The starting design was a 92-residue minibinder, modelled lying across several helices of a DNA-binding helix-turn-helix protein from Eubacteriales.

Target sequence: MVREKYKSFYARKKKQSAERAYIMEKQKKTWNKIIGENIRRLRISHNETQAELGESIGYGSTTIANYESGERLPDLITAYAIAQRYHVEMEKLMEEDFTNREYKEN

Starting design: MNKELMKKVVEELKENKEYKEKQKKLEGKGQGNEPLYILLEAVEHVKSEEDIDEFEKIALEAVKKEYGNPSEDLLEAIKILLKTFKEEFKKQ

Modelled complex:
Amino acid sequence: MVREKYKSFYARKKKQSAERAYIMEKQKKTWNKIIGENIRRLRISHNETQAELGESIGYGSTTIANYESGERLPDLITAYAIAQRYHVEMEKLMEEDFTNREYKEN
Amino acid sequence: MNKELMKKVVEELKENKEYKEKQKKLEGKGQGNEPLYILLEAVEHVKSEEDIDEFEKIALEAVKKEYGNPSEDLLEAIKILLKTFKEEFKKQ
Repeated sequence: MVREKYKSFYARKKKQSAERAYIMEKQKKTWNKIIGENIRRLRISHNETQAELGESIGYGSTTIANYESGERLPDLITAYAIAQRYHVEMEKLMEEDFTNREYKEN
Repeated sequence: MNKELMKKVVEELKENKEYKEKQKKLEGKGQGNEPLYILLEAVEHVKSEEDIDEFEKIALEAVKKEYGNPSEDLLEAIKILLKTFKEEFKKQ
């Protein structure tokens, strides 16, 4: 269910490029929210501050805060590093409800 | 989502010197997160090897429209990413 609302985007190969760009931007906002929430919950569950996570991967706490709020998406190498730090597979960062199932008290 | 495909593509890209050089330049231009969006959409929606070329065309058009004048480093990073994706897709 999580990904079903995105599937129609590319099924229509003849759609105009402007319409495709609009749909892609809406999906970006969804990705930012999912990944940011998962990063935040993983960090909190490991008892780390945003500054501690940032230091471990070469960024400041403001950058981590922007990832967690969904303001900004990490690049793919950075996302991989965050997943490795918390011992999860990278695709788990992209799963809606991943951290809710494992961290009920958050 | 095709979890193994995404993992293998990212593992190849983090070892790709040309990709890493482009990624560093993209950070300085505020374009560094775009390749992850494209990978996520590719993993979600590409169903056959034939679709990869059409997906690339769509992705490049969308990026040009969104940024108006995207850097050549971004366009090249996207091409490296989708070439890697195609190579890993074939191993499936």

The binder's first helix lay against the target's Leu76, Tyr80, Met90 and Met94. Its third helix covered target Trp31 and Leu73, and its fourth reached Met24 and Lys28. All structures and effects on binding described here were computed, not measured.

## Trial 1: Lys7

The substitution p.Lys7Thr, in the binder's first helix, was predicted to be strongly beneficial. Lysine had only grazed target Glu91. Threonine rested against the target's Tyr80 and hydrogen-bonded to Glu89 and the backbone of Met90, suggesting that a short polar side chain suited this site. The variant became the best design so far.

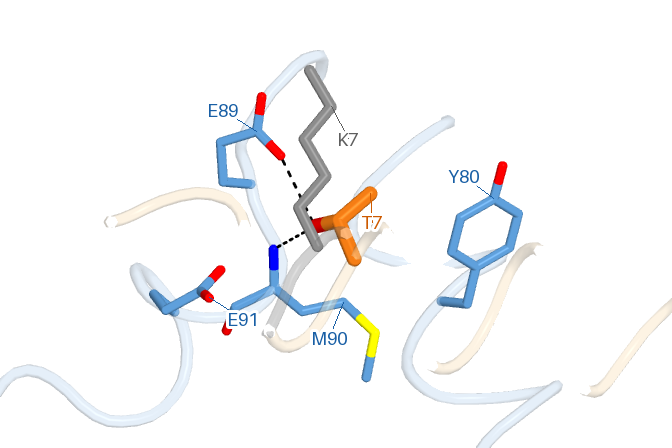
The p.Lys7Thr site with target Tyr80, Glu89, Met90 and Glu91, showing the old side chain in gray, the new in orange and target residues in blue. In every panel, a dashed line is a polar contact in that particular model; the text goes by what most predictions agree on, which may be fewer bonds.

## Trial 2: Thr7

At the same position, p.Thr7Ile was predicted to be strongly deleterious. Isoleucine is branched like threonine but larger and without a hydroxyl. Both hydrogen bonds and the contact with target Tyr80 disappeared, so branching alone seemed insufficient. Threonine stayed.

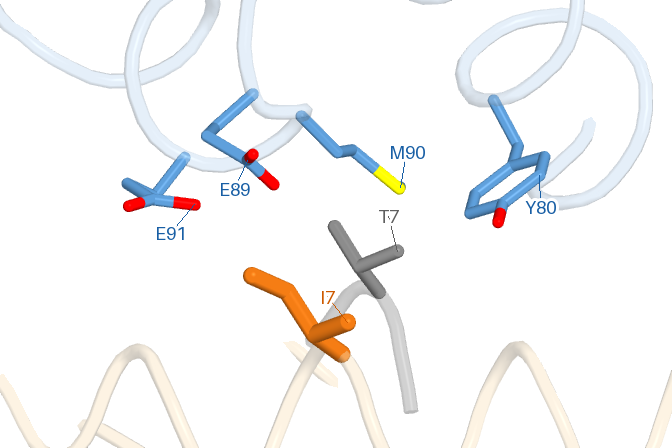
The p.Thr7Ile substitution beside target Tyr80, Glu89, Met90 and Glu91.

## Trial 3: Val43

A beneficial effect was predicted for p.Val43Tyr, in the third helix. Valine had made no lasting contact, whereas the longer aromatic side chain reached target Glu91 and Met94, probably extending the buried surface. Binder Asn33 also gained a hydrogen bond to the backbone of target Leu73. With Thr7 and Tyr43, this became the best design so far and the basis for subsequent trials.

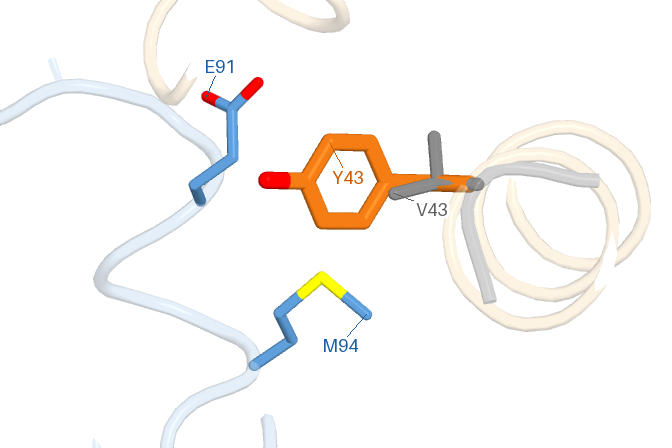
The p.Val43Tyr substitution with target Glu91 and Met94.

## Trial 4: Lys14

In the first helix, p.Lys14Ala was predicted to be strongly deleterious and was discarded. Lysine had lain against target Tyr80; alanine touched Ile77 instead. The binder shifted, and its Thr7 hydrogen-bonded to target Glu91 in place of Glu89. Lysine's long hydrocarbon stem may have braced the helix against the ring.

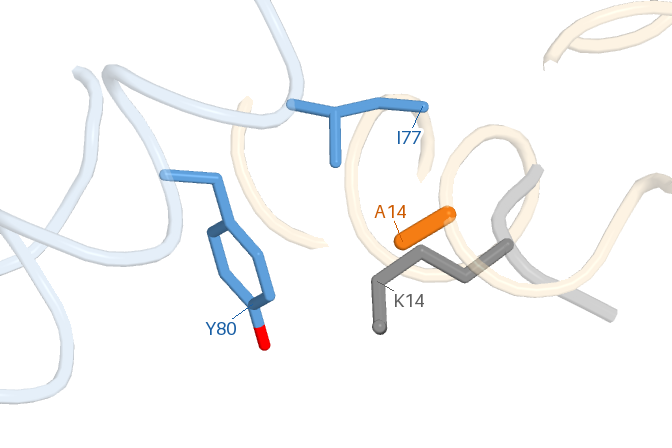
The p.Lys14Ala substitution near target Ile77 and Tyr80.

## Trial 5: Glu44

The third-helix substitution p.Glu44Gln was predicted to be deleterious. Glutamate had contacted target Trp31, but glutamine merely brushed Glu91. The binder moved, losing contacts with target Leu76 and the salt bridge from its Glu34 to target Lys28. The contacts did not reveal why removing this charge moved it. Glutamate was retained.

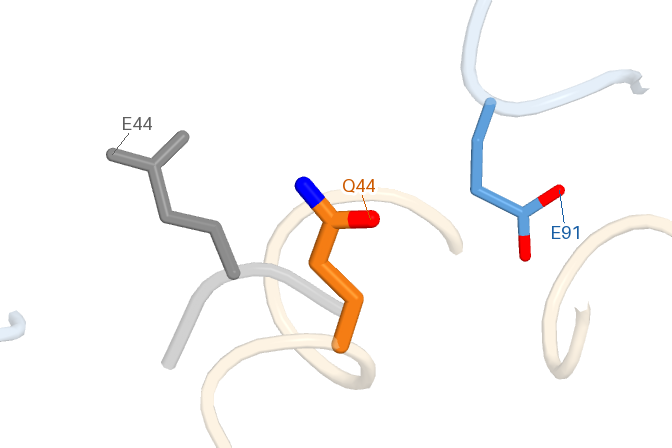
The p.Glu44Gln substitution and target Glu91, with the old binder superimposed on the new pose.

## Trial 6: Leu40

For p.Leu40Lys, also in the third helix, the prediction was strongly deleterious. Leucine had nestled among the target's Trp31, Ile35 and Met94. Lysine lost Ile35 and brought a charge into nonpolar surroundings, where shedding water was probably costly. Leucine was kept.

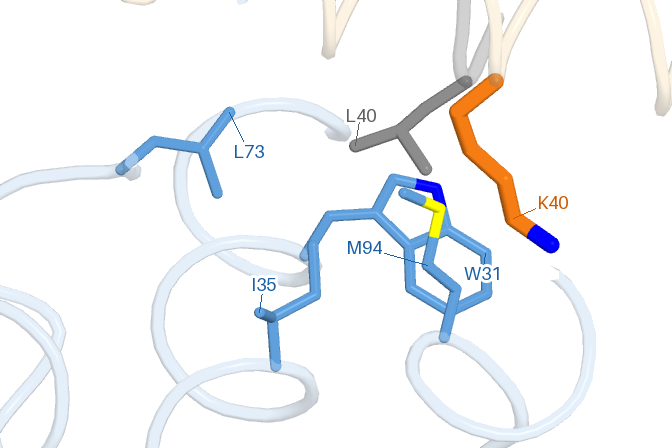
The p.Leu40Lys substitution among target Trp31, Ile35, Leu73 and Met94.

## Trial 7: Glu41

Next door, p.Glu41Leu was predicted to be deleterious and was set aside. Glutamate had touched target Gln27 and Trp31 and hydrogen-bonded to the latter. Leucine still met the tryptophan but could not accept a bond from its ring NH. Nonpolar contact apparently did not compensate.

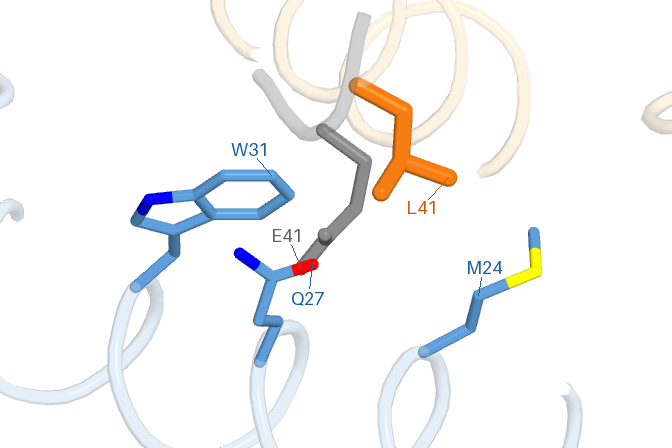
The p.Glu41Leu substitution with target Met24, Gln27 and Trp31.

## Trial 8: Val10

The first-helix substitution p.Val10Ala was predicted to be neutral. Alanine kept valine's contacts with target Tyr80 and Met90 but lost Leu76, which binder Leu39 now touched, perhaps offsetting the loss. Without a gain, valine remained.

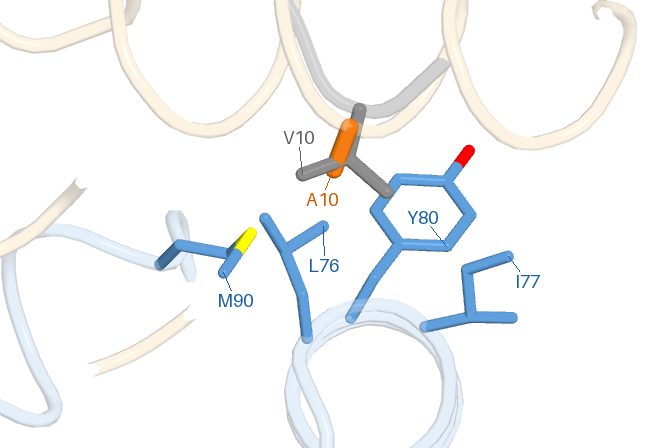
The p.Val10Ala substitution facing target Leu76, Ile77, Tyr80 and Met90.

## Trial 9: Tyr19

A neutral result was predicted for p.Tyr19Phe, in the second helix, and it was not adopted. Either ring lay against target Leu76, so the hydroxyl appeared dispensable. Binder Asn33 lost its hydrogen bond here, as in the previous trial, suggesting that this bond mattered little.

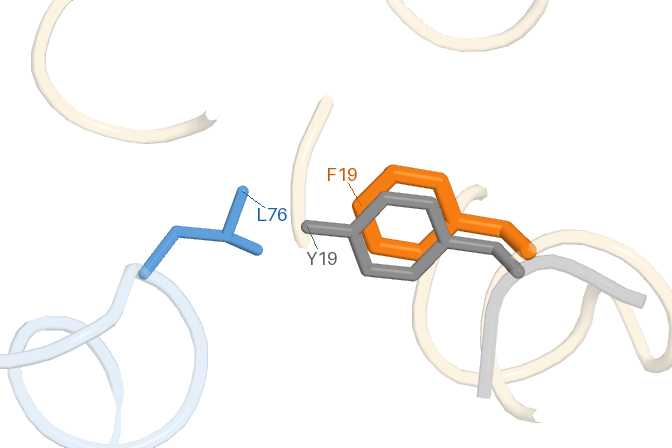
The p.Tyr19Phe substitution beside target Leu76.

## Trial 10: Ala62

In the fourth helix, p.Ala62Leu was predicted to be neutral. The larger side chain kept contact with target Met24 and exchanged Ala21 for Arg20. This surface seemed to accommodate bulk without rewarding it, and alanine stayed.

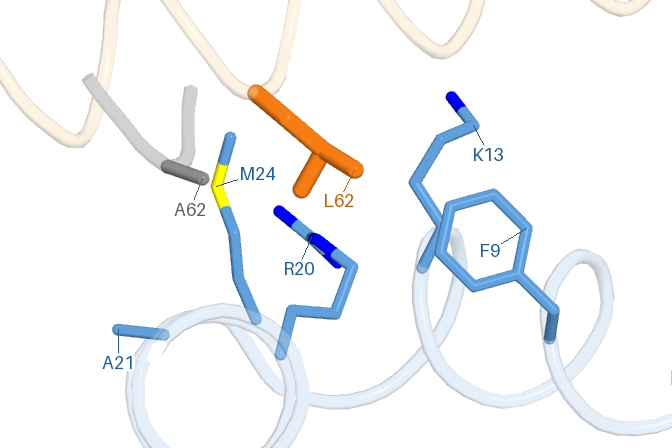
The p.Ala62Leu substitution near target Arg20, Ala21 and Met24.

## Trial 11: Ala59

One turn earlier, p.Ala59Val was likewise predicted to be neutral and was not kept. Neither side chain made lasting contact with the target, so the added carbons presumably had nothing there to cover.

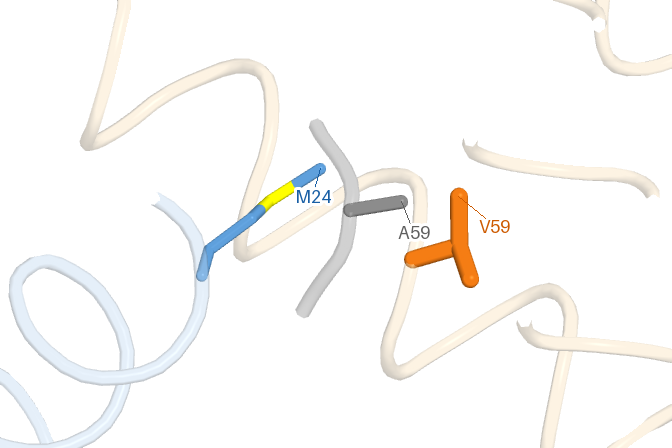
The p.Ala59Val substitution shown with target Met24.

## Trial 12: Met6

The prediction for p.Met6Ser, in the first helix, was deleterious. Methionine had spanned target Met90, Glu91 and Met94. Serine preserved the backbone hydrogen bond to Glu91 and added another, but reached neither methionine. The new bond evidently did not replace the nonpolar contact, and the substitution was dropped.

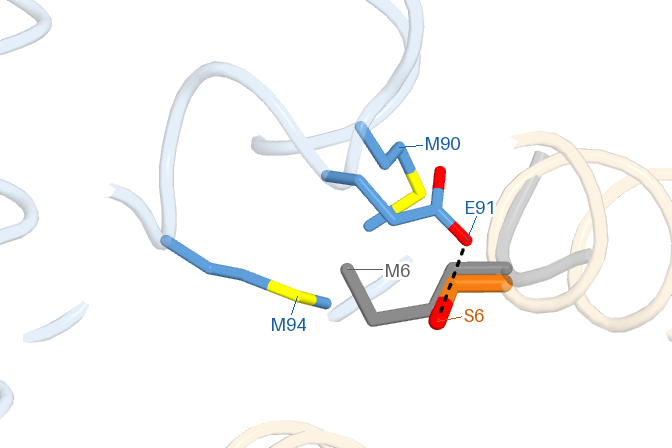
The p.Met6Ser substitution with target Met90, Glu91 and Met94.

## Trial 13: Glu11

Further along that helix, p.Glu11Gln was predicted to be neutral. Both side chains rested against target Tyr80 and hydrogen-bonded to it, implying that the charge was unnecessary. The best design so far was unchanged.

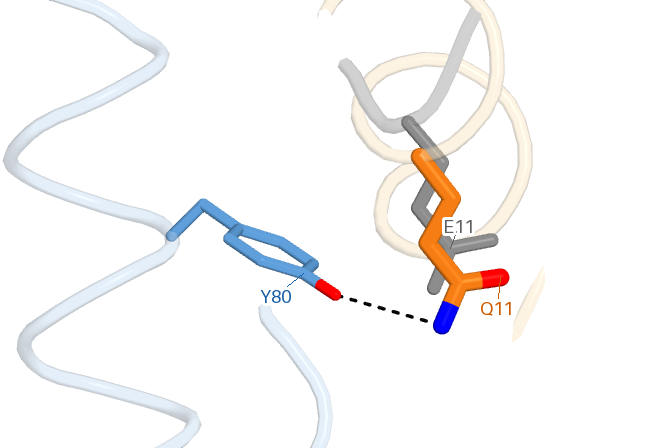
The p.Glu11Gln substitution beside target Tyr80.

## Trial 14: Glu66

The effect of p.Glu66Tyr, in the fourth helix, was predicted to be neutral. A salt bridge to target Lys28 gave way to glancing contacts with Glu25 and Lys28. The bridge probably contributed little, as is common for ion pairs exposed to water. Glutamate remained.

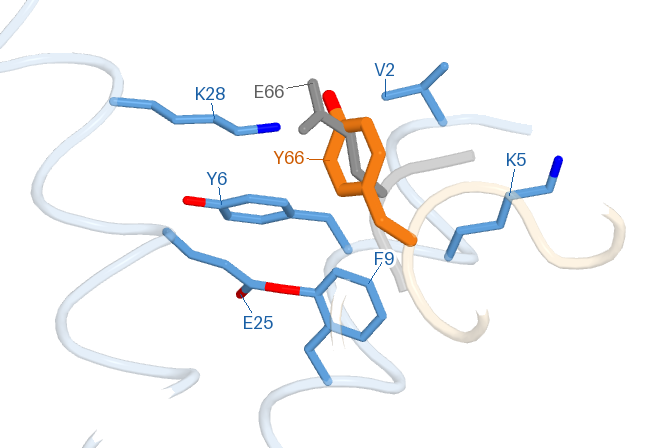
The p.Glu66Tyr substitution with target residues including Phe9, Glu25 and Lys28.

## Trial 15: Met6

Back in the first helix, p.Met6Arg was predicted to be deleterious and was discarded. Arginine still reached target Glu91 and Met94, but formed no salt bridge, and the binder shifted. Like serine, it lost target Met90, which pointed to a need for a side chain both long and nonpolar.

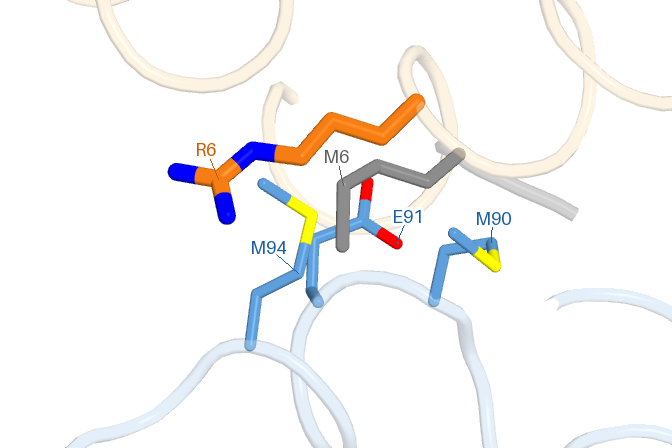
The p.Met6Arg substitution with target Met90, Glu91 and Met94.

## Trial 16: Leu13

The first-helix substitution p.Leu13Glu was predicted to be strongly deleterious and was not kept. Leucine had leaned on target Leu76, while glutamate found no lasting partner. The binder moved, and its Thr7 lost the hydrogen bond to target Glu89. A carboxylate was probably ill suited to this nonpolar patch.

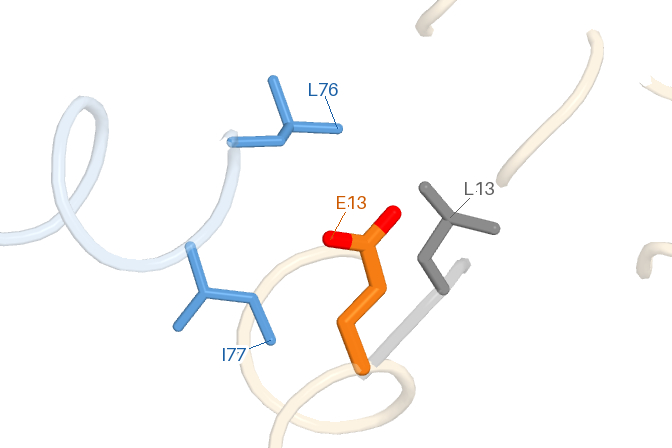
The p.Leu13Glu substitution near target Leu76 and Ile77.

## What the predictions favored

The best design overall carried p.Lys7Thr and p.Val43Tyr. It was predicted to bind far better than the starting design, with a confidently modelled interface.

Final design: MNKELMTKVVEELKENKEYKEKQKKLEGKGQGNEPLYILLEAYEHVKSEEDIDEFEKIALEAVKKEYGNPSEDLLEAIKILLKTFKEEFKKQ

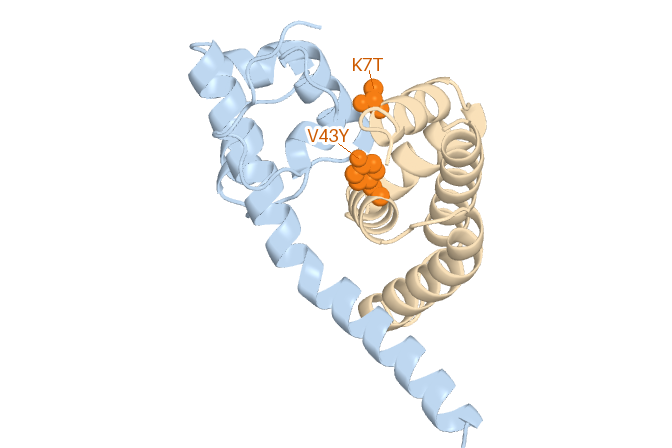
The final complex, with the target in pale blue, the binder in pale orange and the Thr7 and Tyr43 side chains as orange spheres.

The predictions favored nonpolar side chains over the target's hydrophobic surface: binder Met6 at Met90 and Met94, Leu13 at Leu76, and Leu40 at Trp31 and Ile35. The binder's Tyr43 extended this cover, and its long Lys14 lay against target Tyr80. Among polar residues, they favored a small hydroxyl-bearing side chain at binder position 7, bonding to target Glu89 and the Met90 backbone, and glutamates at binder positions 41 and 44 beside target Trp31.

Binder positions 10, 11, 19, 59, 62 and 66 tolerated the substitutions tried. The changes to avoid, by these predictions, were charges at binder positions 6, 13 and 40, short side chains at 6 and 14, loss of hydrogen bonding at 7 and 41, and removal of the charge at 44.